Interviewer: The target is a DUF2188 domain-containing protein from Methanobacterium.

Target sequence: MAANIHVITGKKGGWDVKRDGAVKASGHFDTKEEAIEFAEKEGQRYNVEVFIHTEDGKIEKKESFGKNFYPG

Starting antibody Fv, numbered sequentially along each chain: VH: QVQLLESGGKLVKPGGSLRLSCAASGFEFDYFSMIWIRQAPGKGLEWISYISTNGSNIIYADSLMGRFTISRDNAKNSLYLQMNSLRTEDTAVYYCAREPIAVPYEGDNDYQFGHWGQGTLVTVSS VL: DIVMTQSPLSLPVTPGEPASISCRSSQSFEEDDEYIYLEWYLQKPGQSPQLLIYLVSNRASGVPDRFSGSGSGTDFTLKISRVEAEDAGVYYCMQRNDDSVTFGGGTKVEIK

The predicted pose of the binder on its target:
């Protein structure tokens, strides 16, 4: 199953992009903005959601890249 | 506090259909993947189905062979299980549960562990 | 799919004594994996299952220190250092991977 993507702080500073349940980060970046940009591309590529965390680990934002499943 | 409440379990005849609901509260429902699990009387736990946070990824246990359909409505904080072509061996208590999020945990949050509802009984009998 | 095998199936225990429950998987988990999705649940009589241990060894909120989990590869263990009457019930291990969720067959702990 395709795992959702998380933007989290890195252990040694900076920001990591990590798939839920992954052993290693998919990428490490100096800034949150760089990490978010990478995560958004991966979220679109794999059609999964992207969760952006605060520095203290809480989820502050969820981004979805799929089609609207509730047609109006 | 996290709460999950299943409903809709009742007595049905073999070949019938039934829709179970799971109402979620006390957490951000759309942050979590969800599963259904069942337990036949006197038996162990059996996973049934998984649905991802936005519904784009769905997996069923092989034993169900297309008879059940999982869905979710994030606007209503609700998870559903549509059960068709019911058989006597489908008699069980049905639980909904949220899946944990497995990322590094540094704060005071409960993302890394799941939570189960109290269950709803489905009885399939002539 | 992965098969999870628990032993023993039934475990009578005297209050205050230790208890140990084994769970074996049909496939080995990688040693260098940061996350091994192995959980332990307790189902007390008449109740829904409740989480005790997640990610092999972490106690869930509110779970007493007498419960501990360990293991790697194919072999995982739940230990209760001093069993109390309220610990009676059926214990299940559970694993998750890419394609499935699998429960062990259960271990019934009875207080004698």
């Amino acid at each position: 199953m395709a795992a959702n993507i998380h933007v989290i702080t890195g252990k040694k500073g900076g920001w990591d992009v990590k798939r839920d349940g992954a052993v290693k980060a998919s990428g490490h970046f100096d800034t949150k903005e760089e990490a978010i940009e990478f995560a958004e591309k991966e979220g679109q590529r794999y059609n999964v959601e992207v969760f952006i965390h605060t520095e203290d680990g809480k989820i502050e934002k969820k981004e979805s890249f799929g089609k609207n499943f509730y047609p109006g | 506090q996290v709460q999950l409440l299943e409903s809709g379990g009742k007595l049905v005849k073999p070949g019938g259909s039934l829709r179970l609901s799971c109402a979620a509260s006390g957490f951000e429902f759309d942050y979590f993947s969800m599963i259904w699990i069942r337990q036949a009387p006197g038996k162990g736990l059996e996973w049934i189905s998984y649905i991802s946070t936005n519904g784009s990824n769905i997996i069923y246990a092989d034993s169900l062979m297309g008879r059940f359909t999982i869905s979710r409505d994030n606007a209503k904080n609700s998870l559903y299980l549509q059960m068709n072509s019911l058989r006597t061996e489908d008699t069980a208590v049905y639980y909904c549960a949220r899946e944990p999020i497995a990322v590094p945990y540094e704060g005071d949050n409960d993302y890394q562990f799941g939570h189960w509802g109290q269950g709803t009984l489905v009885t399939v009998s002539s | 799919d992965i098969v999870m095998t628990q032993s023993p199936l039934s475990l009578p225990v005297t209050p205050g004594e230790p208890a140990s429950i084994s769970c074996r998987s049909s496939q080995s988990f990688e040693e260098d994996d940061e996350y091994i999705y192995l959980e332990w649940y307790l189902q007390k009589p008449g109740q829904s299952p409740q989480l005790l241990i997640y990610l092999v060894s972490n106690r869930a909120s509110g779970v007493p220190d007498r419960f501990s989990g360990s293991g790697s590869g194919t072999d995982f263990t739940l230990k209760i250092s001093r069993v109390e009457a309220e610990d009676a019930g059926v214990y299940y291990c559970m694993q998750r991977n890419d394609d499935s969720v699998t429960f062990g067959g259960g271990t019934k702990v009875e207080i004698k």

Designer: Every structure and every change in binding here is a prediction, not a measurement.

Interviewer: In the first trial, does heavy-chain V103R improve binding?

Designer: No, it is a predicted regression, so the starting design remains the incumbent. Val103, in CDR-H3, rests against the target's His6. The arginine variant has no reliable placement, but a long, charged side chain may fit poorly where a compact, nonpolar one sits.

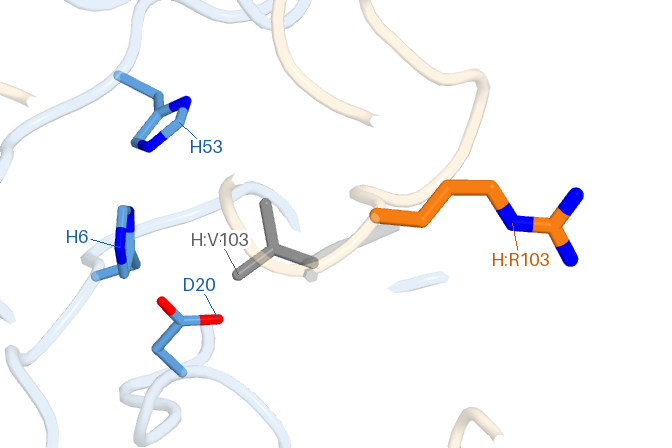
Heavy-chain V103R laid onto the incumbent's pose near target His6, Asp20 and His53, with the old side chain gray, the new one orange and target residues blue. Throughout, dashed lines are the polar contacts of just the one model drawn; only those that persist from model to model count as bonds in the text.

Interviewer: Which way, if any, does light-chain D98F move binding?

Designer: Downward, in the prediction. Asp98 in CDR-L3 only grazes the target's Met1. Phenylalanine might seem a good partner for methionine, but the variant finds no dependable pose, and so faint a contact doesn't explain the loss.

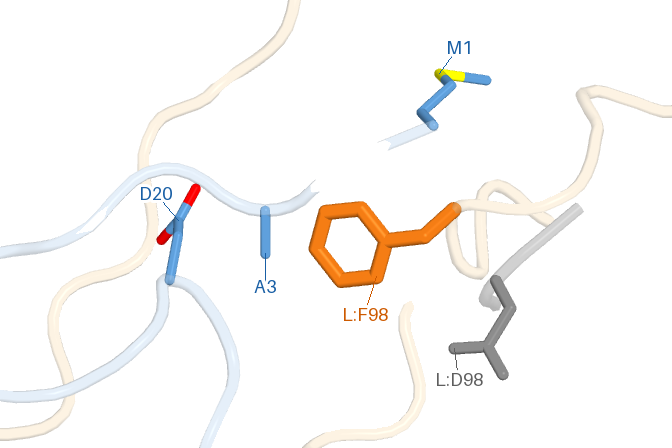
Light-chain D98F with target Met1, Ala3 and Asp20.

Interviewer: Do heavy-chain N57L and I101Y together disrupt association?

Designer: Yes, predicted association weakens. Asn57 in CDR-H2 brushes the target's Ala2, while Ile101 in CDR-H3 lightly touches its His6, Asp20 and Ile59. The variant's pose is uncertain. Tyrosine could be too bulky there, but I can't separate the two mutations.

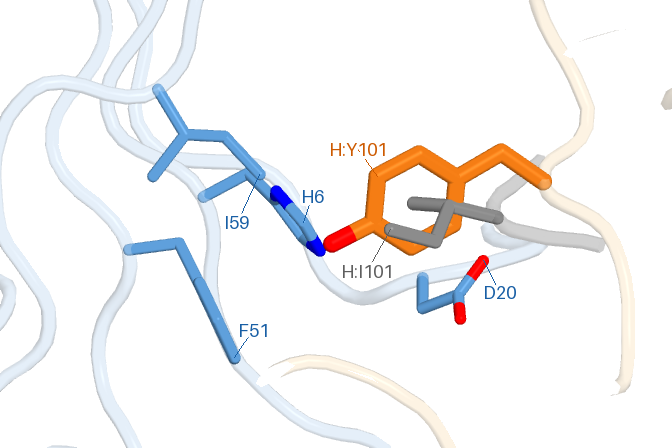
Heavy-chain I101Y laid onto the incumbent's pose beside target His6, Asp20, Phe51 and Ile59.

Interviewer: Is heavy-chain N54A with N57Y an improvement?

Designer: No, a large predicted regression. Asn54 in CDR-H2 lies against the target's Glu49. Alanine removes its polar amide, while tyrosine adds bulk near the target's Ala2. Either could be costly, and the new contacts can't be modelled with confidence.

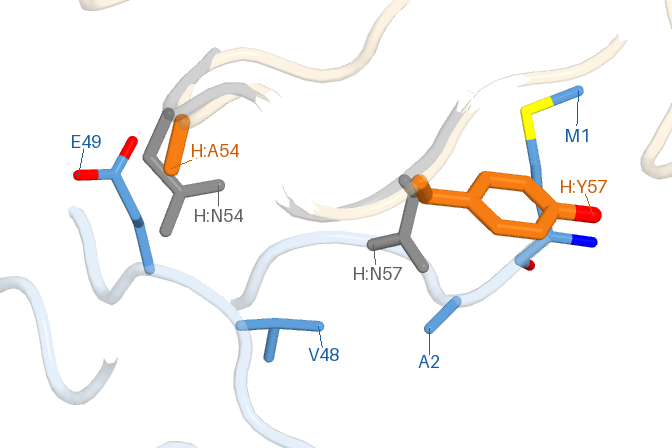
Heavy-chain N57Y and N54A laid onto the incumbent's pose near target Met1, Ala2, Val48 and Glu49.

Interviewer: Where do heavy-chain N54F and P104M take binding?

Designer: The prediction points downward. Phenylalanine replaces a polar neighbor of the target's Glu49 with a greasy ring. Methionine replaces a proline that leans on the target's Ile8 and Lys18 and may stiffen CDR-H3. With no settled pose, both remain suspects.

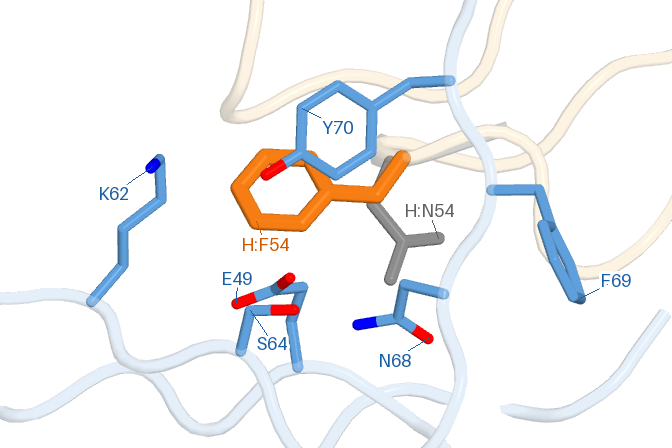
Heavy-chain N54F with target Glu49, Lys62, Ser64, Asn68, Phe69 and Tyr70.

Interviewer: Does heavy-chain T53K with light-chain Y37P disrupt association?

Designer: Yes, severely, according to the prediction. Thr53 in CDR-H2 hydrogen-bonds to the target's Asn4 and Glu49. Tyr37 in CDR-L1 lies against the target's Gly21 and bonds to its backbone. The variant can't be placed reliably. Lysine may be too long for the threonine's role, and proline offers neither an aromatic ring nor a hydroxyl.

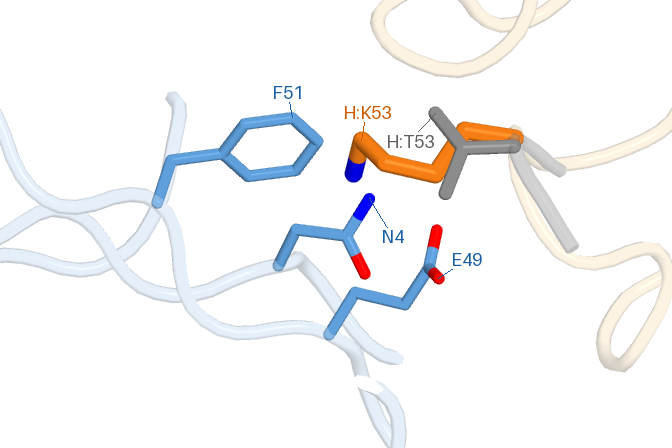
Heavy-chain T53K laid onto the incumbent's pose beside target Asn4, Glu49 and Phe51.

Interviewer: Does heavy-chain G107Y with light-chain E34D improve binding?

Designer: Yes, a predicted improvement, and this becomes the incumbent. Gly107 in CDR-H3 hardly reaches the target's Asp56, whereas tyrosine settles against it. In CDR-L1, Glu34 skims the target's Ala22 and Val23, while the shorter aspartate forms a salt bridge with its Arg19. Added surface and charge pairing could both help, and this trial doesn't divide the credit.

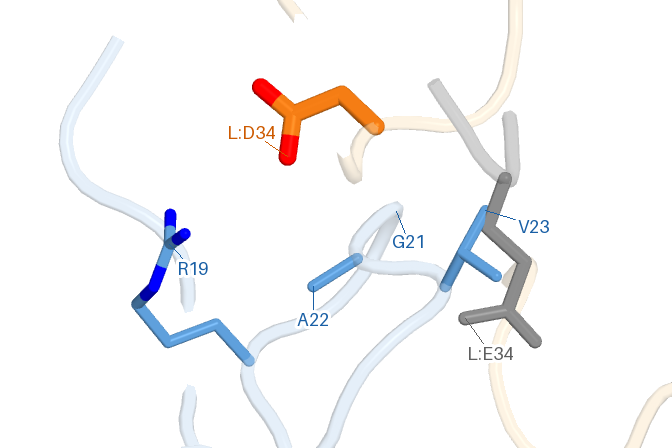
Light-chain E34D, with the old binder laid onto the new pose, near target Arg19, Gly21, Ala22 and Val23.

Interviewer: In what direction does heavy-chain Y31F move binding?

Designer: Sharply downward, in the prediction. Tyr31 in CDR-H1 nestles against the target's Phe51, Ile59 and Lys62. Phenylalanine lacks only the hydroxyl, yet leaves the pose unresolved. I infer that the polar tip matters, although the incumbent shows no hydrogen bond from it to the target.

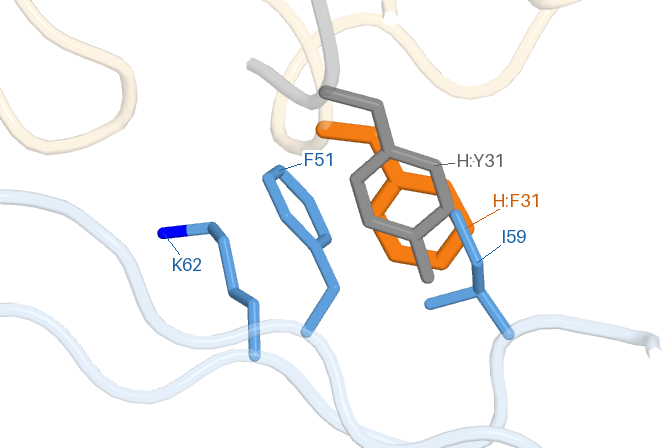
Heavy-chain Y31F with target Phe51, Ile59 and Lys62.

Interviewer: Do heavy-chain Y31L and I101Y disrupt association?

Designer: Yes, the predicted disruption is large, with no trustworthy pose. Leucine removes the ring that meets the target's Phe51, Ile59 and Lys62, while tyrosine enlarges a residue also close to its Ile59. Both I101Y variants so far lose, but each carries a second mutation.

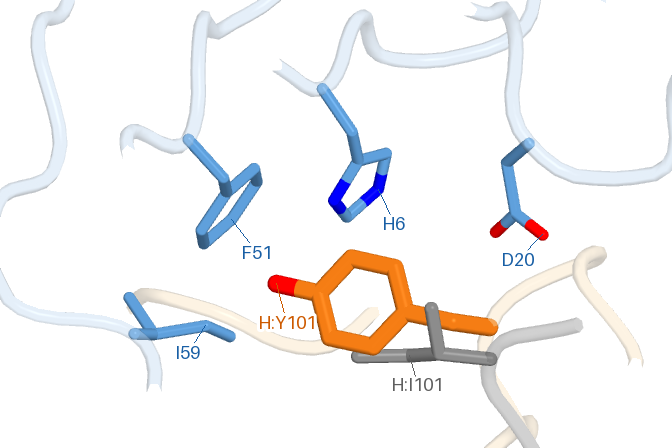
Heavy-chain I101Y laid onto the incumbent's pose near target His6, Asp20, Phe51 and Ile59.

Interviewer: Is light-chain Y37V with R96N an improvement?

Designer: No, it is predicted to bind far worse. In this incumbent, Tyr37 hydrogen-bonds to the target's Asp20 and touches its Gly21, and Arg96 in CDR-L3 lies along its Met1. Both replacements are shorter and may fall out of reach, though the pose is too uncertain to tell.

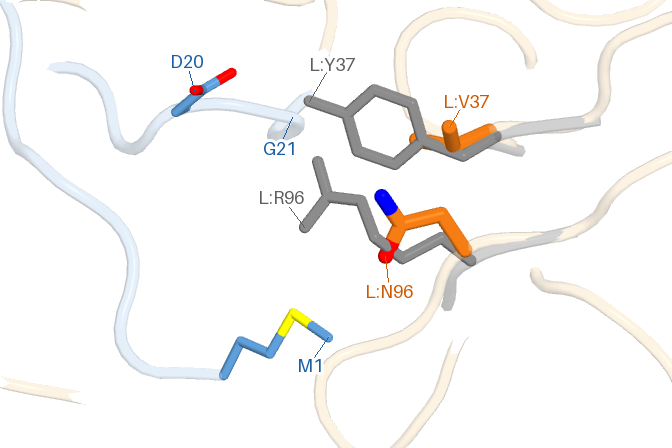
Light-chain Y37V and R96N laid onto the incumbent's pose near target Met1, Asp20 and Gly21.

Interviewer: Which way does heavy-chain A102L move binding?

Designer: Upward, by prediction, making it the new incumbent. This CDR-H3 position hydrogen-bonds through its backbone to the target's Asp20 both before and after. Leucine gains no clear contact, and light-chain Tyr37 even loses its bond to that aspartate. It may steady the loop, but the contacts don't explain the gain.

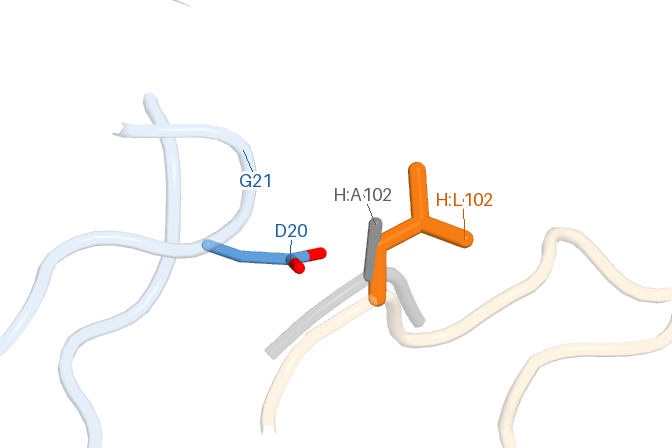
Heavy-chain A102L with target Asp20 and Gly21.

Interviewer: Does heavy-chain L102A with light-chain D34E, restoring both original residues, disrupt association?

Designer: Yes, association is expected to weaken, so Leu102 and Asp34 stay. Ala102 keeps the bond to the target's Asp20 and adds a backbone bond with its Gly21. Heavy-chain Pro104 gains contact with the target's Lys18, while heavy-chain Val103 loses contact with its Asp20. Either acid at light-chain position 34 only skims target residues 21 to 23 here, so the Arg19 salt bridge isn't a constant feature. The loss fits the earlier preference for leucine, and shows that an extra hydrogen bond needn't mean a better design.

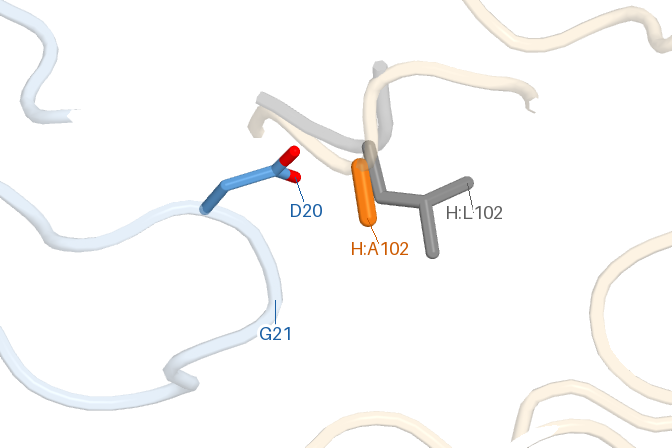
Heavy-chain L102A with target Asp20 and Gly21.

Interviewer: Do heavy-chain T53M and Y107I improve binding?

Designer: No, they bring a steep predicted regression and no reliable pose. Thr53 bonds to the target's Asn4 and Glu49. Tyr107 now bonds to the target's Thr9 and covers its Asp56 and Gly57. Each mutation swaps a hydroxyl-bearing side chain for a nonpolar one, so lost hydrogen bonds are a plausible cause at either site.

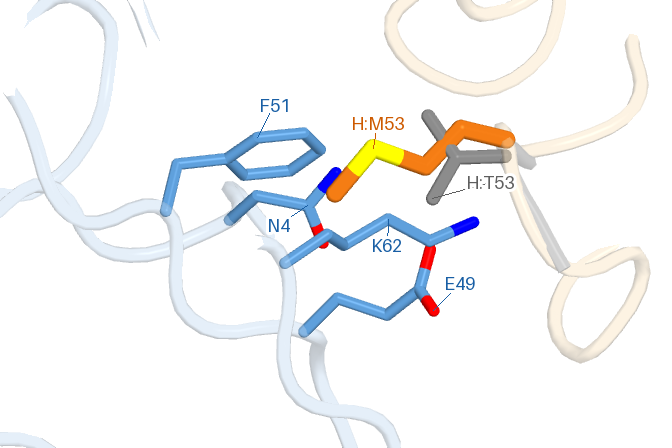
Heavy-chain T53M laid onto the incumbent's pose near target Asn4, Glu49, Phe51 and Lys62.

Interviewer: Where do heavy-chain S56N and Y105V take binding?

Designer: Upward in the prediction, and the pair joins the incumbent. Ser56 in CDR-H2 just brushes the target's Asn47, while the longer asparagine hydrogen-bonds to it. Position 105 in CDR-H3 makes no lasting target contact as either residue, and heavy-chain Val103 loses contact with the target's Asp20. The new bond is the visible explanation, but valine could contribute through loop shape.

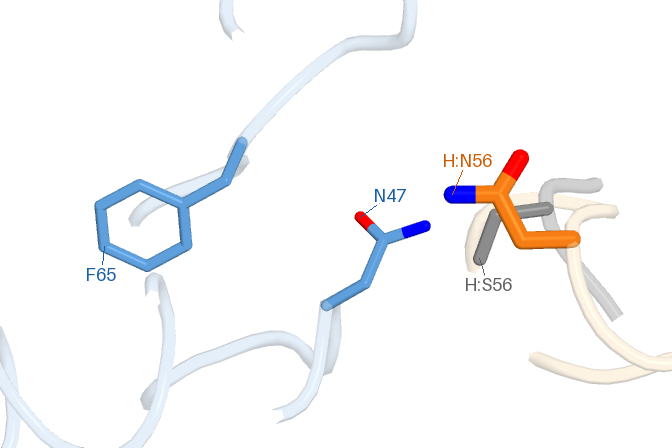
Heavy-chain S56N with target Asn47 and Phe65.

Interviewer: Does heavy-chain N54S disrupt association?

Designer: Yes, the predicted loss is large. Asn54 rests against the target's Glu49 and makes a backbone hydrogen bond with it, while the serine variant has no dependable placement. This mutation comes alone, so polarity is apparently not enough. With the alanine and phenylalanine variants also losing, I infer that asparagine's particular size and amide suit this spot.

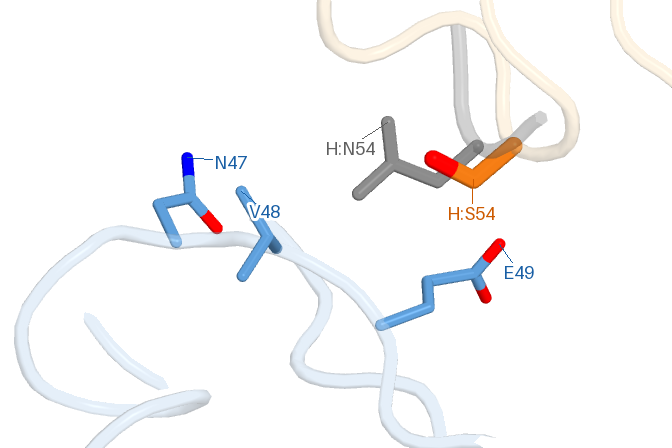
Heavy-chain N54S laid onto the incumbent's pose beside target Asn47, Val48 and Glu49.

Interviewer: Is heavy-chain I101M with light-chain S100P an improvement?

Designer: No, a major predicted regression. Met101 presses against the target's His6, Phe51 and Ile59, where isoleucine makes only light contacts. Pro100 in CDR-L3 loses serine's faint touch on the target's Met1. The pose also shifts. Light-chain Tyr37 gains contact with the target's Gly21, but heavy-chain Tyr50 and Ile59 leave its Met1, and heavy-chain Tyr111 leaves its Lys58. Those losses may outweigh the local gain, whichever mutation drives the shift.

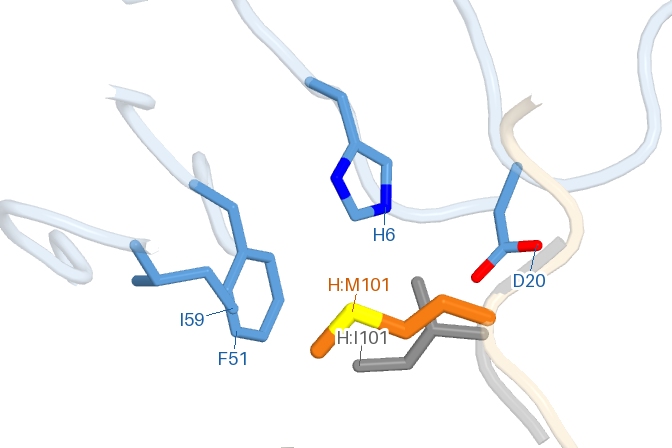
Heavy-chain I101M with target His6, Asp20, Phe51 and Ile59.

Interviewer: In what direction does heavy-chain Y31L alone move binding?

Designer: Far downward, in the prediction. Leucine keeps contact with the target's Phe51 and Ile59 but no longer reaches its Lys62, and light-chain Asp34 loses the salt bridge to the target's Arg19. Since phenylalanine also loses, a hydrophobic side chain seems insufficient. The site may need tyrosine's full reach and polar tip.

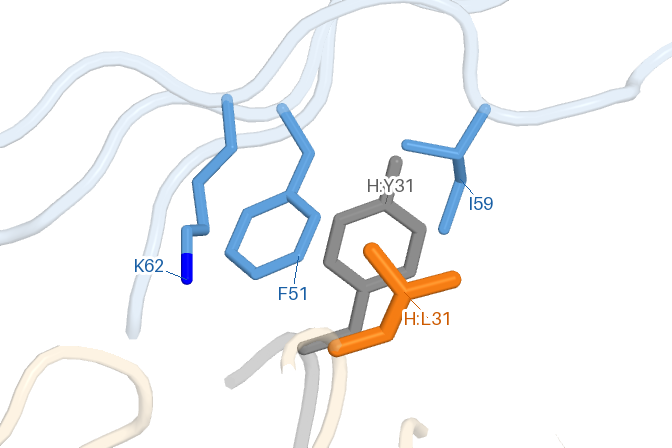
Heavy-chain Y31L with target Phe51, Ile59 and Lys62.

Interviewer: Which design is best overall?

Designer: The incumbent carrying heavy-chain S56N, A102L, Y105V and G107Y, plus light-chain E34D. It is predicted to bind far better than the start, with moderate confidence in the modelled interface.

Its sequence is: VH: QVQLLESGGKLVKPGGSLRLSCAASGFEFDYFSMIWIRQAPGKGLEWISYISTNGNNIIYADSLMGRFTISRDNAKNSLYLQMNSLRTEDTAVYYCAREPILVPVEYDNDYQFGHWGQGTLVTVSS VL: DIVMTQSPLSLPVTPGEPASISCRSSQSFEEDDDYIYLEWYLQKPGQSPQLLIYLVSNRASGVPDRFSGSGSGTDFTLKISRVEAEDAGVYYCMQRNDDSVTFGGGTKVEIK

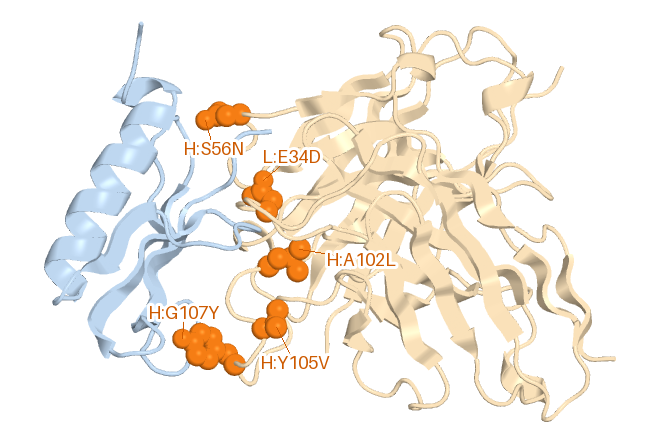
The whole final complex, with the target pale blue, the binder pale orange and side chains that differ from the start as orange spheres.

Interviewer: What does this target want from a binder?

Designer: The predictions favor heavy-chain Tyr31 against the target's Phe51, Ile59 and Lys62, with heavy-chain Asp30 pairing with that lysine. In CDR-H2 they favor compact polar residues: Thr53 for the target's Asn4 and Glu49, Asn54 for its Glu49, and Asn56 for its Asn47. Heavy-chain Tyr50 and Ile59 supply hydrophobic contact with the target's Met1.

In CDR-H3, they favor leucine over alanine at 102, by the target's Asp20 and Gly21, and a small nonpolar Val103 against its His6. Tyr107 and Tyr111 combine packing with hydrogen bonds, covering target residues 56 to 59. On the light chain, Asp34 offers a negative charge to the target's Arg19, while Asp33 and Tyr35 make backbone bonds with its Val23 and Gly21.

The clearest things to avoid are replacing heavy-chain Tyr31 or Asn54, even conservatively, and putting arginine at heavy-chain 103 or phenylalanine at light-chain 98. Changing heavy-chain Thr53 or light-chain Tyr37, or enlarging heavy-chain Ile101, also looks unfavorable, though that evidence comes only from paired mutations.